# Recognition of a DUF493 protein by an antibody Fv

An isoleucine projects from a helix of the target, a DUF493 domain-containing protein from Bacteroidales, just beyond a cluster of aspartates. In the starting antibody Fv, all three heavy-chain CDR loops meet at this residue, while the light chain lies along a neighbouring strand and loops.

Target sequence: MNGKIEILENDKNQRIDDFYLTFKKKLEEIHTFPSDYVFKFIVSAEQSNIAKVHSIFENADASFSMRDSKNGKYSSITVKAPVSDADDVVIYYRQVAAIDGVMML

Starting Fv: VH: QVQLQQSGPRLVRPSQTLSLTCAISGDSVSAELLYWSWIRQSPSRGLEWLGRTSFYLTWKNDYAVSVKSRITVNPDTSRNQFTLQLNSVTPEDTALYYCARLRRTPSENSFDYWGQGTLVTVSS VL: QSALTQPASVSGSPGQSITISCTGTSSDIIFRGLVSWYQQHPDKAPKVLLYDVSHRPSGVSSRFSGSKSGNTASLTISGLQAEDQADYHCSSPGPKSSWVFGGGTKLTVL

Folding the sequences together gives this model.
């Protein structure tokens, strides 16, 4: 059972890396850096998750806006922050994606 | 303790290739979020960033526009080092050359470790 | 290519405070929190003093502080000491994943 779980976890990690590599390549083709970049996330509308997103950008000159879902269970967070290249974008997304209950848009 | 140790010739003739090596101890050239850079210094130009090699999901090289037609920066994972090659040098390439590590995270952006410097003279 | 402008020289007496400016263009990312400062003594490699405008690495004296306003970052050195006599450089990301440095400022401690 442990060996089966470990194999599935390795496959998941490879798919995550492949996703970010594809995303990075698209960013480099389409986007001009350095620039402001607009990040969009969906979070459960808990104060701790919202605070975790803010802390990831705390050293950036970032601006935030939020919009709650109709039932109040989720929030859409928009973060506008300076980035120097595609690596900065991917790093921010991966840090936010590590927060439990957060989805990248 | 990260240490960067430079080596390479100190005199290069015009039109030849300047080649320098930066050996890394206490870290890996393939470590993510670390950018292995070459920076030179002269009285007329001050500090001038030339280029870098880095690994984040894939290898990538980035070069200053002013030298991008002549520069190559290569990692060597087996020797844990990285190199600078600058082709077709002129006396304007005479400078003190440094290798340096750029630590890149959203919360930390600095050249935090530097090699000892190599003064390269381009002269007939 | 954008340049970072620093005064060529500044001077001060022991115990005084001095400020070194670093000004970029409005198109540079410098003033969105990515400025770093380096101290360089004669015949030595630069050493990082501040990153991300105002953050000090471990081992850097609290006499060194940083700020920004608009397109200008500032390094302030309080309680000047003789060993502060050095060159000071600012740096910021530039276009196409490049980095740029200011021209440098020579600080003389009188």
């Amino acid at each position: 059972m442990n060996g089966k779980i470990e194999i599935l976890e390795n496959d998941k990690n490879q798919r995550i890396d492949d996703f970010y590599l594809t995303f990075k390549k698209k960013l480099e083709e389409i986007h001009t850096f350095p620039s402001d970049y607009v990040f969009k996330f969906i979070v459960s509308a808990e104060q701790s998750n919202i605070a975790k997103v803010h802390s990831i950008f705390e050293n950036a000159d970032a601006s935030f806006s939020m919009r709650d879902s109709k039932n109040g269970k989720y929030s859409s967070i928009t973060v506008k922050a300076p980035v120097s290249d595609a690596d900065d974008v991917v790093i921010y997304y991966r840090q936010v994606a590590a927060i439990d209950g957060v989805m990248m848009l | 303790q990260v240490q960067l140790q430079q080596s390479g010739p100190r005199l290069v003739r015009p039109s030849q290739t300047l080649s320098l090596t930066c050996a890394i101890s206490g870290d890996s050239v393939s470590a993510e979020l670390l950018y292995w850079s070459w920076i030179r210094q002269s009285p007329s130009r001050g500090l001038e960033w030339l280029g870098r090699t880095s690994f984040y999901l894939t290898w990538k090289n980035d070069y200053a526009v002013s030298v991008k037609s002549r520069i190559t920066v290569n990692p060597d994972t087996s020797r844990n080092q990285f190199t600078l090659q600058l082709n077709s040098v002129t006396p304007e390439d005479t400078a003190l050359y440094y290798c340096a590590r750029l630590r890149r995270t959203p919360s930390e952006n600095s050249f935090d470790y530097w090699g000892q410097g190599t003064l390269v003279t381009v002269s007939s | 290519q954008s340049a970072l402008t620093q005064p060529a020289s500044v001077s001060g007496s022991p115990g005084q405070s001095i400020t070194i400016s670093c000004t970029g263009t409005s198109s540079d990312i410098i003033f969105r929190g990515l400025v770093s400062w380096y101290q360089q003594h004669p015949d030595k490699a630069p050493k990082v003093l501040l990153y991300d405008v105002s953050h000090r690495p471990s081992g850097v004296s609290s006499r060194f502080s940083g700020s920004k306003s608009g397109n200008t970052a500032s390094l302030t050195i309080s309680g000047l000491q003789a060993e502060d006599q050095a060159d000071y450089h600012c740096s910021s990301p530039g276009p196409k994943s490049s980095w740029v440095f200011g021209g440098g400022t020579k600080l003389t401690v009188l």

Every structure and every effect on binding described here is a computational prediction, not a measurement. Residues are numbered sequentially along each chain, without an antibody numbering scheme. Each mutant is built on and compared with the best design so far, called the baseline.

## Light-chain I29V

Light-chain I29V brings essentially no change from the baseline in predicted binding. In CDR-L1, Ile29 rests against target Pro34, Ser35 and Pro82, whereas the shorter valine makes no lasting contact. That packing appears dispensable, and the starting design remains the baseline.

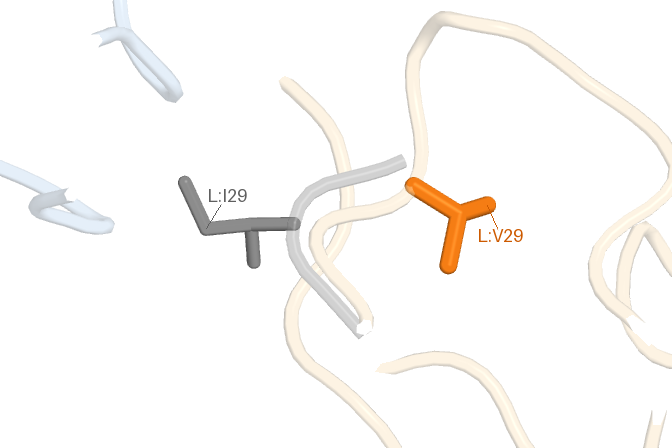
Light-chain I29V, with the old side chain in gray overlaid on the new pose and the new one in orange; target residues, blue elsewhere, are too distant to be drawn. Dashes in these pictures mark polar contacts in a single prediction; some don't hold up in repeat predictions, and the text doesn't count them.

## Heavy-chain Y56H

If the binder takes on heavy-chain Y56H, its engagement with the target is expected to be severely impaired. Tyr56 of CDR-H2 lies against target Asp87, Val90 and Ile91 and forms a backbone hydrogen bond with Lys24. The mutant cannot be placed reliably, so its contacts are unknown. A smaller, more polar ring probably suits the valine and isoleucine poorly. Tyrosine stays.

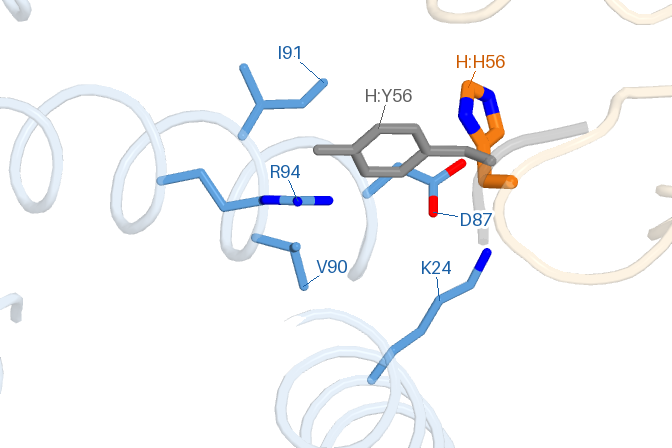
Heavy-chain Y56H, overlaid on the earlier pose beside target Lys24, Asp87, Val90, Ile91 and Arg94.

## Light-chain P93S

Under light-chain P93S, predicted affinity goes down. Pro93 of CDR-L3 touches target Ser84, and the serine mutant yields no trustworthy arrangement of the complex. Proline restricts the backbone, so it may hold the loop in a useful shape. The baseline keeps it.

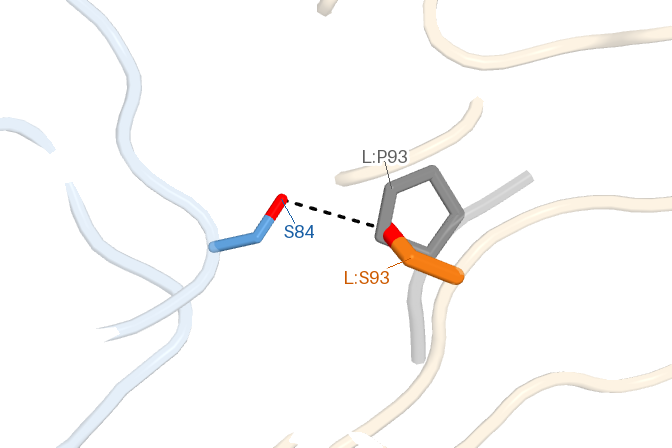
Light-chain P93S beside target Ser84.

## Heavy-chain S107T

The computed effect of heavy-chain S107T on binding is neutral. Ser107 of CDR-H3 only grazes target Asn59, while threonine, with its extra methyl group, settles against it. This small addition beside a polar loop residue seems to be worth little, and it is not carried forward.

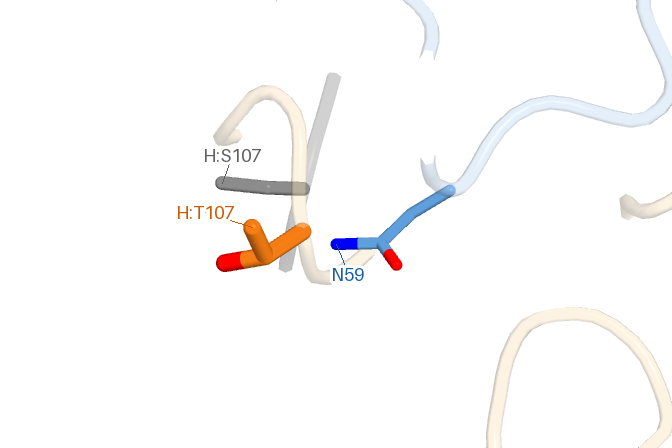
Heavy-chain S107T beside target Asn59.

## Heavy-chain Y56F

With heavy-chain Y56F, the modelled complex seems more tightly bound. Phenylalanine keeps the backbone hydrogen bond to target Lys24 and the contacts with Asp87, Val90 and Ile91, and also meets Arg94. Elsewhere, heavy-chain Glu32 gains a salt bridge to target Arg94, heavy-chain Tyr35 closes against target Asp87, and light-chain Leu34 reaches target Pro82.

A hydroxyl is costly to bury without a partner, so removing it may let the ring seat more comfortably. This mutant becomes the baseline.

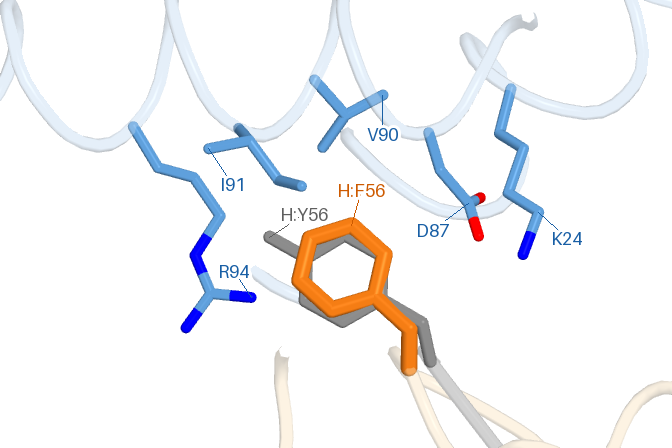
Heavy-chain Y56F among target Lys24, Asp87, Val90, Ile91 and Arg94.

## Heavy-chain R104K

With heavy-chain R104K, the binder is predicted to grip the target far better. Arg104 of CDR-H3 forms salt bridges with target Asp85, Asp87 and Asp88, hydrogen-bonds to Ser84 and touches Ile91. Lysine gives up the Asp87 bridge, keeps the rest and fits closely against Asp88.

The contacts alone do not explain so large a gain. The compact ammonium group may fit this acidic cluster better than the broad, flat guanidinium. The mutation is carried forward.

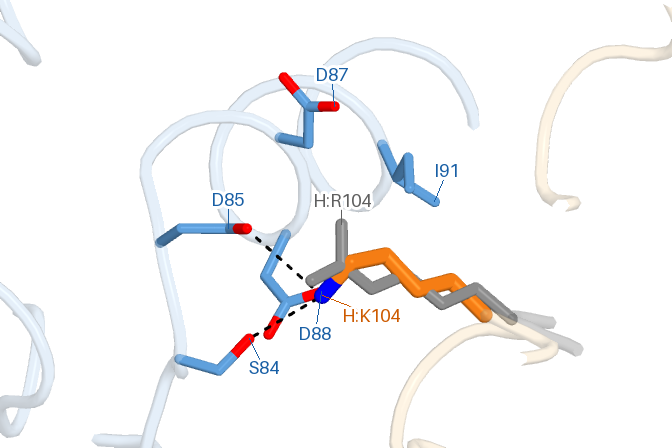
Heavy-chain R104K with target Ser84, Asp85, Asp87, Asp88 and Ile91.

## Heavy-chain F56S

Heavy-chain F56S is a regression from the baseline in predicted binding. The ring's contacts with target Asp87, Val90, Ile91 and Arg94 vanish, and serine merely brushes Lys24. Heavy-chain Glu32 loses its bridge to target Arg94, although heavy-chain Leu57 picks up target Asp17. Together with the histidine mutant, this suggests that the position needs a large, nonpolar face. Phenylalanine stays.

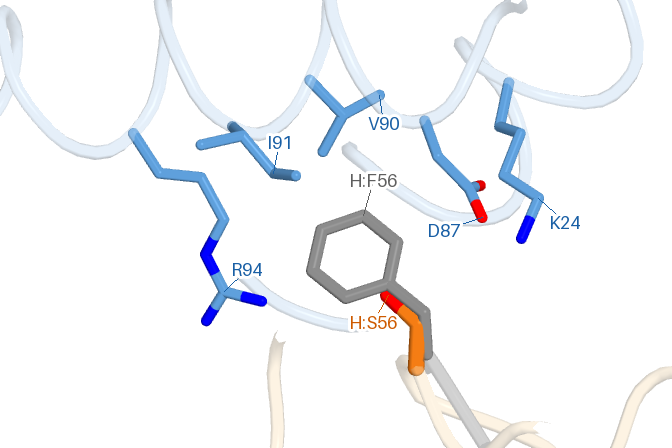
Heavy-chain F56S among target Lys24, Asp87, Val90, Ile91 and Arg94.

## Heavy-chain Y35P

If the binder takes on heavy-chain Y35P, its engagement is predicted to suffer. Tyr35 of CDR-H1 leans on target Asp87 and hydrogen-bonds to it. Proline has no persistent contact, and heavy-chain Lys104 also loses touch with target Ile91. The missing hydrogen bond is a plausible cause, though proline could also distort the backbone. The mutation is set aside.

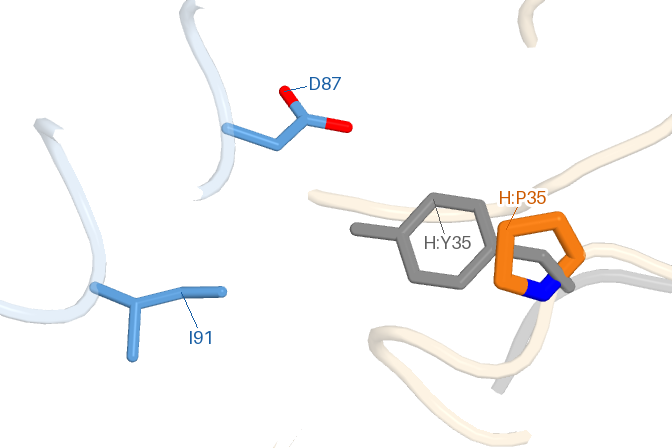
Heavy-chain Y35P near target Asp87 and Ile91.

## Heavy-chain L33Y

Under heavy-chain L33Y, computed affinity goes up. Both leucine and tyrosine at this CDR-H1 position sit against target Ile91, and the added contact lies elsewhere, between light-chain Ser97 and target Asp85. The broader ring may cover the isoleucine more fully, although the contacts do not establish this. The mutation joins heavy-chain Y56F and R104K in the baseline.

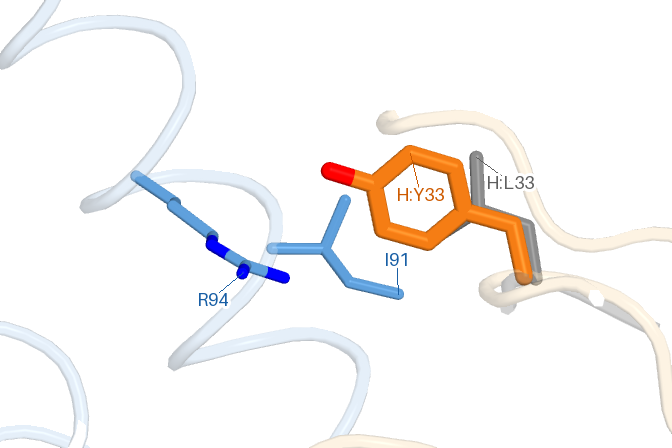
Heavy-chain L33Y near target Ile91 and Arg94.

## Heavy-chain E32S

The predicted effect of heavy-chain E32S on binding is neutral. Glu32 of CDR-H1 pairs with target Arg94, while serine finds no stable partner. The backbone hydrogen bond between heavy-chain Ser107 and target Tyr92 also disappears. A salt bridge often barely repays the cost of taking water from its charges, which may be the case here. The baseline is unchanged.

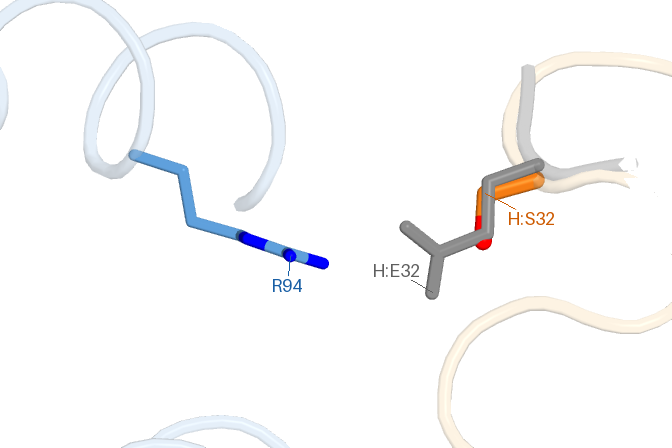
Heavy-chain E32S beside target Arg94.

## Heavy-chain S107M

With heavy-chain S107M, the modelled complex seems just as tightly bound. In this baseline, heavy-chain Ser107 contacts target Asn59 and Ala60 and has its backbone hydrogen bond to Tyr92. Methionine instead lies along target Asp88, Ile91 and Tyr92, and heavy-chain Pro106 parts from target Gln95. Gains and losses apparently cancel, so serine stays.

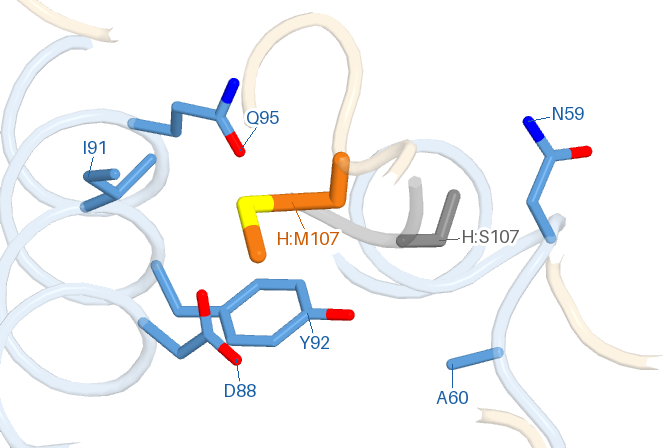
Heavy-chain S107M with target Asn59, Ala60, Asp88, Ile91, Tyr92 and Gln95.

## Heavy-chain P106R

With heavy-chain P106R, the binder is expected to grip the target about as well as before. Pro106 of CDR-H3 rests on target Tyr92 and Gln95, whereas arginine hydrogen-bonds to the backbone of target Ser55. Heavy-chain Ser107 leaves target Asn59 and trades its hydrogen bond with Tyr92 for simple packing. This stretch of the loop seems to allow several comparable arrangements. The mutation is not kept.

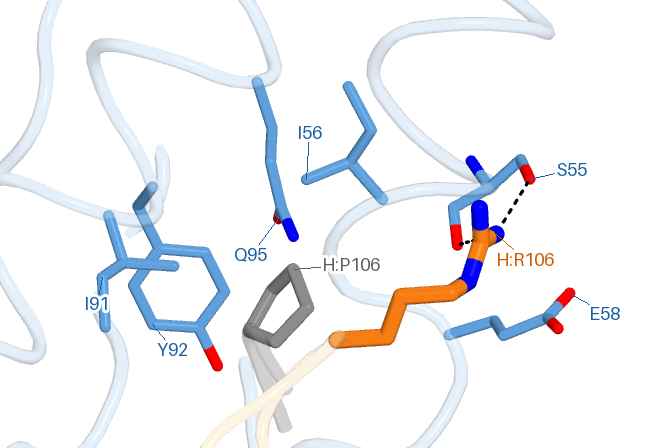
Heavy-chain P106R with target Ser55, Ile56, Glu58, Ile91, Tyr92 and Gln95.

## Light-chain I30F

Light-chain I30F leaves predicted binding level with the baseline. Ile30 of CDR-L1 has no consistent contact with the target, and phenylalanine reaches target Pro34. As with light-chain I29V, packing at this edge appears to matter little. Isoleucine is retained.

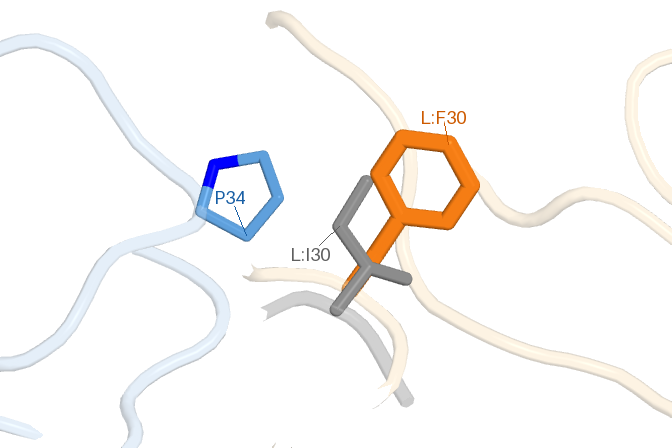
Light-chain I30F beside target Pro34.

## Heavy-chain E32D

If the binder takes on heavy-chain E32D, its engagement is expected to be preserved. The shorter aspartate still forms the salt bridge with target Arg94. Heavy-chain Ser107 leaves target Asn59 and Ala60 and rests against Tyr92 without its hydrogen bond, a shift with no evident net cost. Glutamate remains in the baseline.

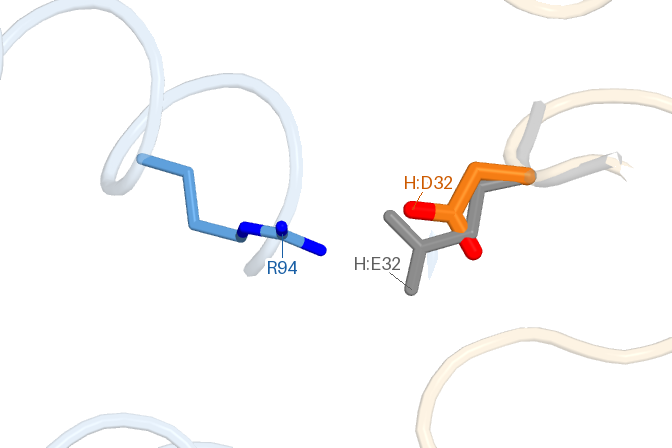
Heavy-chain E32D beside target Arg94.

## Light-chain L34W

Under light-chain L34W, predicted affinity falls. Leucine and tryptophan at this CDR-L1 position both contact target Pro82, Val83 and Ser84, but losses appear nearby. Heavy-chain Lys104 no longer touches target Asp87, heavy-chain Asn109 loses its hydrogen bond to target Asp88, and light-chain Pro93 separates from target Pro34. The bulky indole may act as a wedge that holds the neighbouring loops away. Leucine stays.

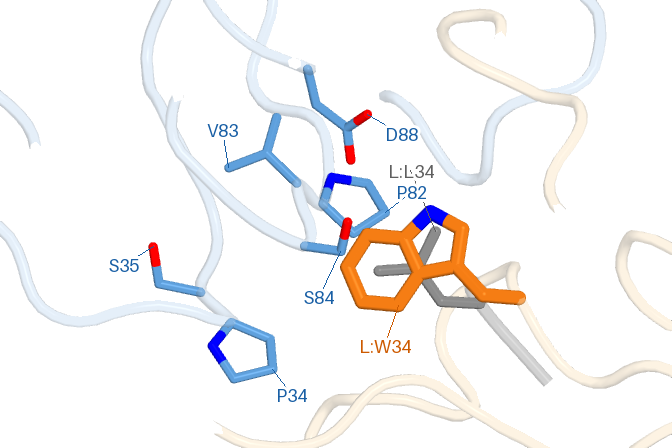
Light-chain L34W with target Pro34, Ser35, Pro82, Val83, Ser84 and Asp88.

## Heavy-chain K104R

The computed effect of heavy-chain K104R on binding is negative. Arginine keeps lysine's links to target Ser84, Asp85, Asp88 and Ile91 and adds a salt bridge to Asp87. However, hydrogen bonds from heavy-chain Ser107 to target Tyr92 and from heavy-chain Asn109 to target Asp88 are lost, as is the packing of light-chain Ser97 against target Asp85.

Lysine is thus favored in this background too, and is retained. Arginine's extra ion pair may come at the expense of the fit around it.

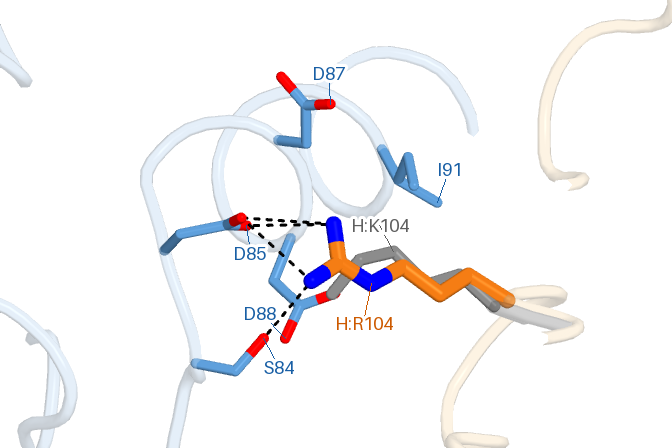
Heavy-chain K104R with target Ser84, Asp85, Asp87, Asp88 and Ile91.

## Heavy-chain P106V

With heavy-chain P106V, the predicted complex seems about as tightly bound as the baseline. Valine preserves proline's contacts with target Tyr92 and Gln95 and adds target Ile56. Heavy-chain Tyr33 gains a hydrogen bond to target Arg94, while heavy-chain Ser107 exchanges its bond to target Tyr92 for packing. The added contacts bring no clear benefit, and proline stays.

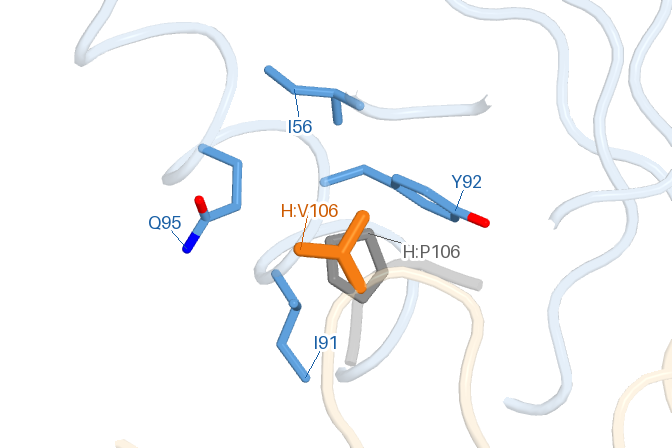
Heavy-chain P106V with target Ile56, Ile91, Tyr92 and Gln95.

## The resulting Fv

The best design of the series carries heavy-chain L33Y, Y56F and R104K. It is predicted to bind far better than the starting Fv, and its interface is modelled with confidence.

Final Fv: VH: QVQLQQSGPRLVRPSQTLSLTCAISGDSVSAEYLYWSWIRQSPSRGLEWLGRTSFFLTWKNDYAVSVKSRITVNPDTSRNQFTLQLNSVTPEDTALYYCARLRKTPSENSFDYWGQGTLVTVSS VL: QSALTQPASVSGSPGQSITISCTGTSSDIIFRGLVSWYQQHPDKAPKVLLYDVSHRPSGVSSRFSGSKSGNTASLTISGLQAEDQADYHCSSPGPKSSWVFGGGTKLTVL

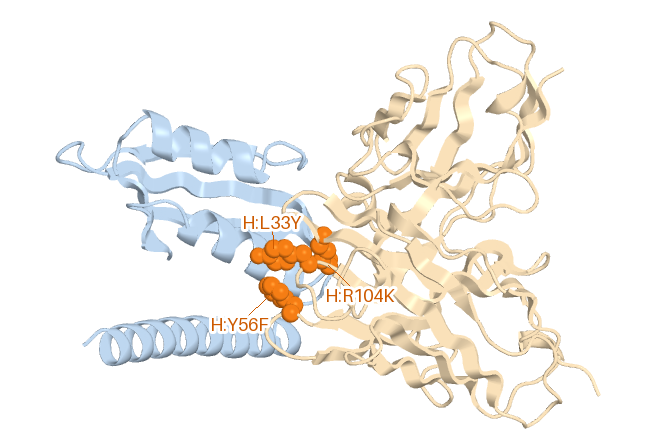
The whole complex, with the target in pale blue, the binder in pale orange and the side chains that differ from the start as orange spheres.

## What this target wants from a binder

The predictions favor aromatic side chains around target Ile91. At heavy-chain position 56, phenylalanine is preferred to tyrosine, and the smaller, polar histidine and serine fare poorly. At heavy-chain position 33, tyrosine is preferred to leucine.

For the acidic cluster of target Asp85, Asp87 and Asp88, they favor lysine at heavy-chain position 104, with heavy-chain Tyr35 hydrogen-bonding to Asp87. Beside target Ser84, they favor the moderate bulk of light-chain Leu34 and the rigid ring of light-chain Pro93.

Heavy-chain positions 32, 106 and 107 and light-chain positions 29 and 30 tolerate the substitutions tried, even as contacts come and go. The choices to avoid, by these predictions, are small or polar replacements for heavy-chain Phe56, arginine for heavy-chain Lys104, proline for heavy-chain Tyr35, tryptophan for light-chain Leu34 and serine for light-chain Pro93.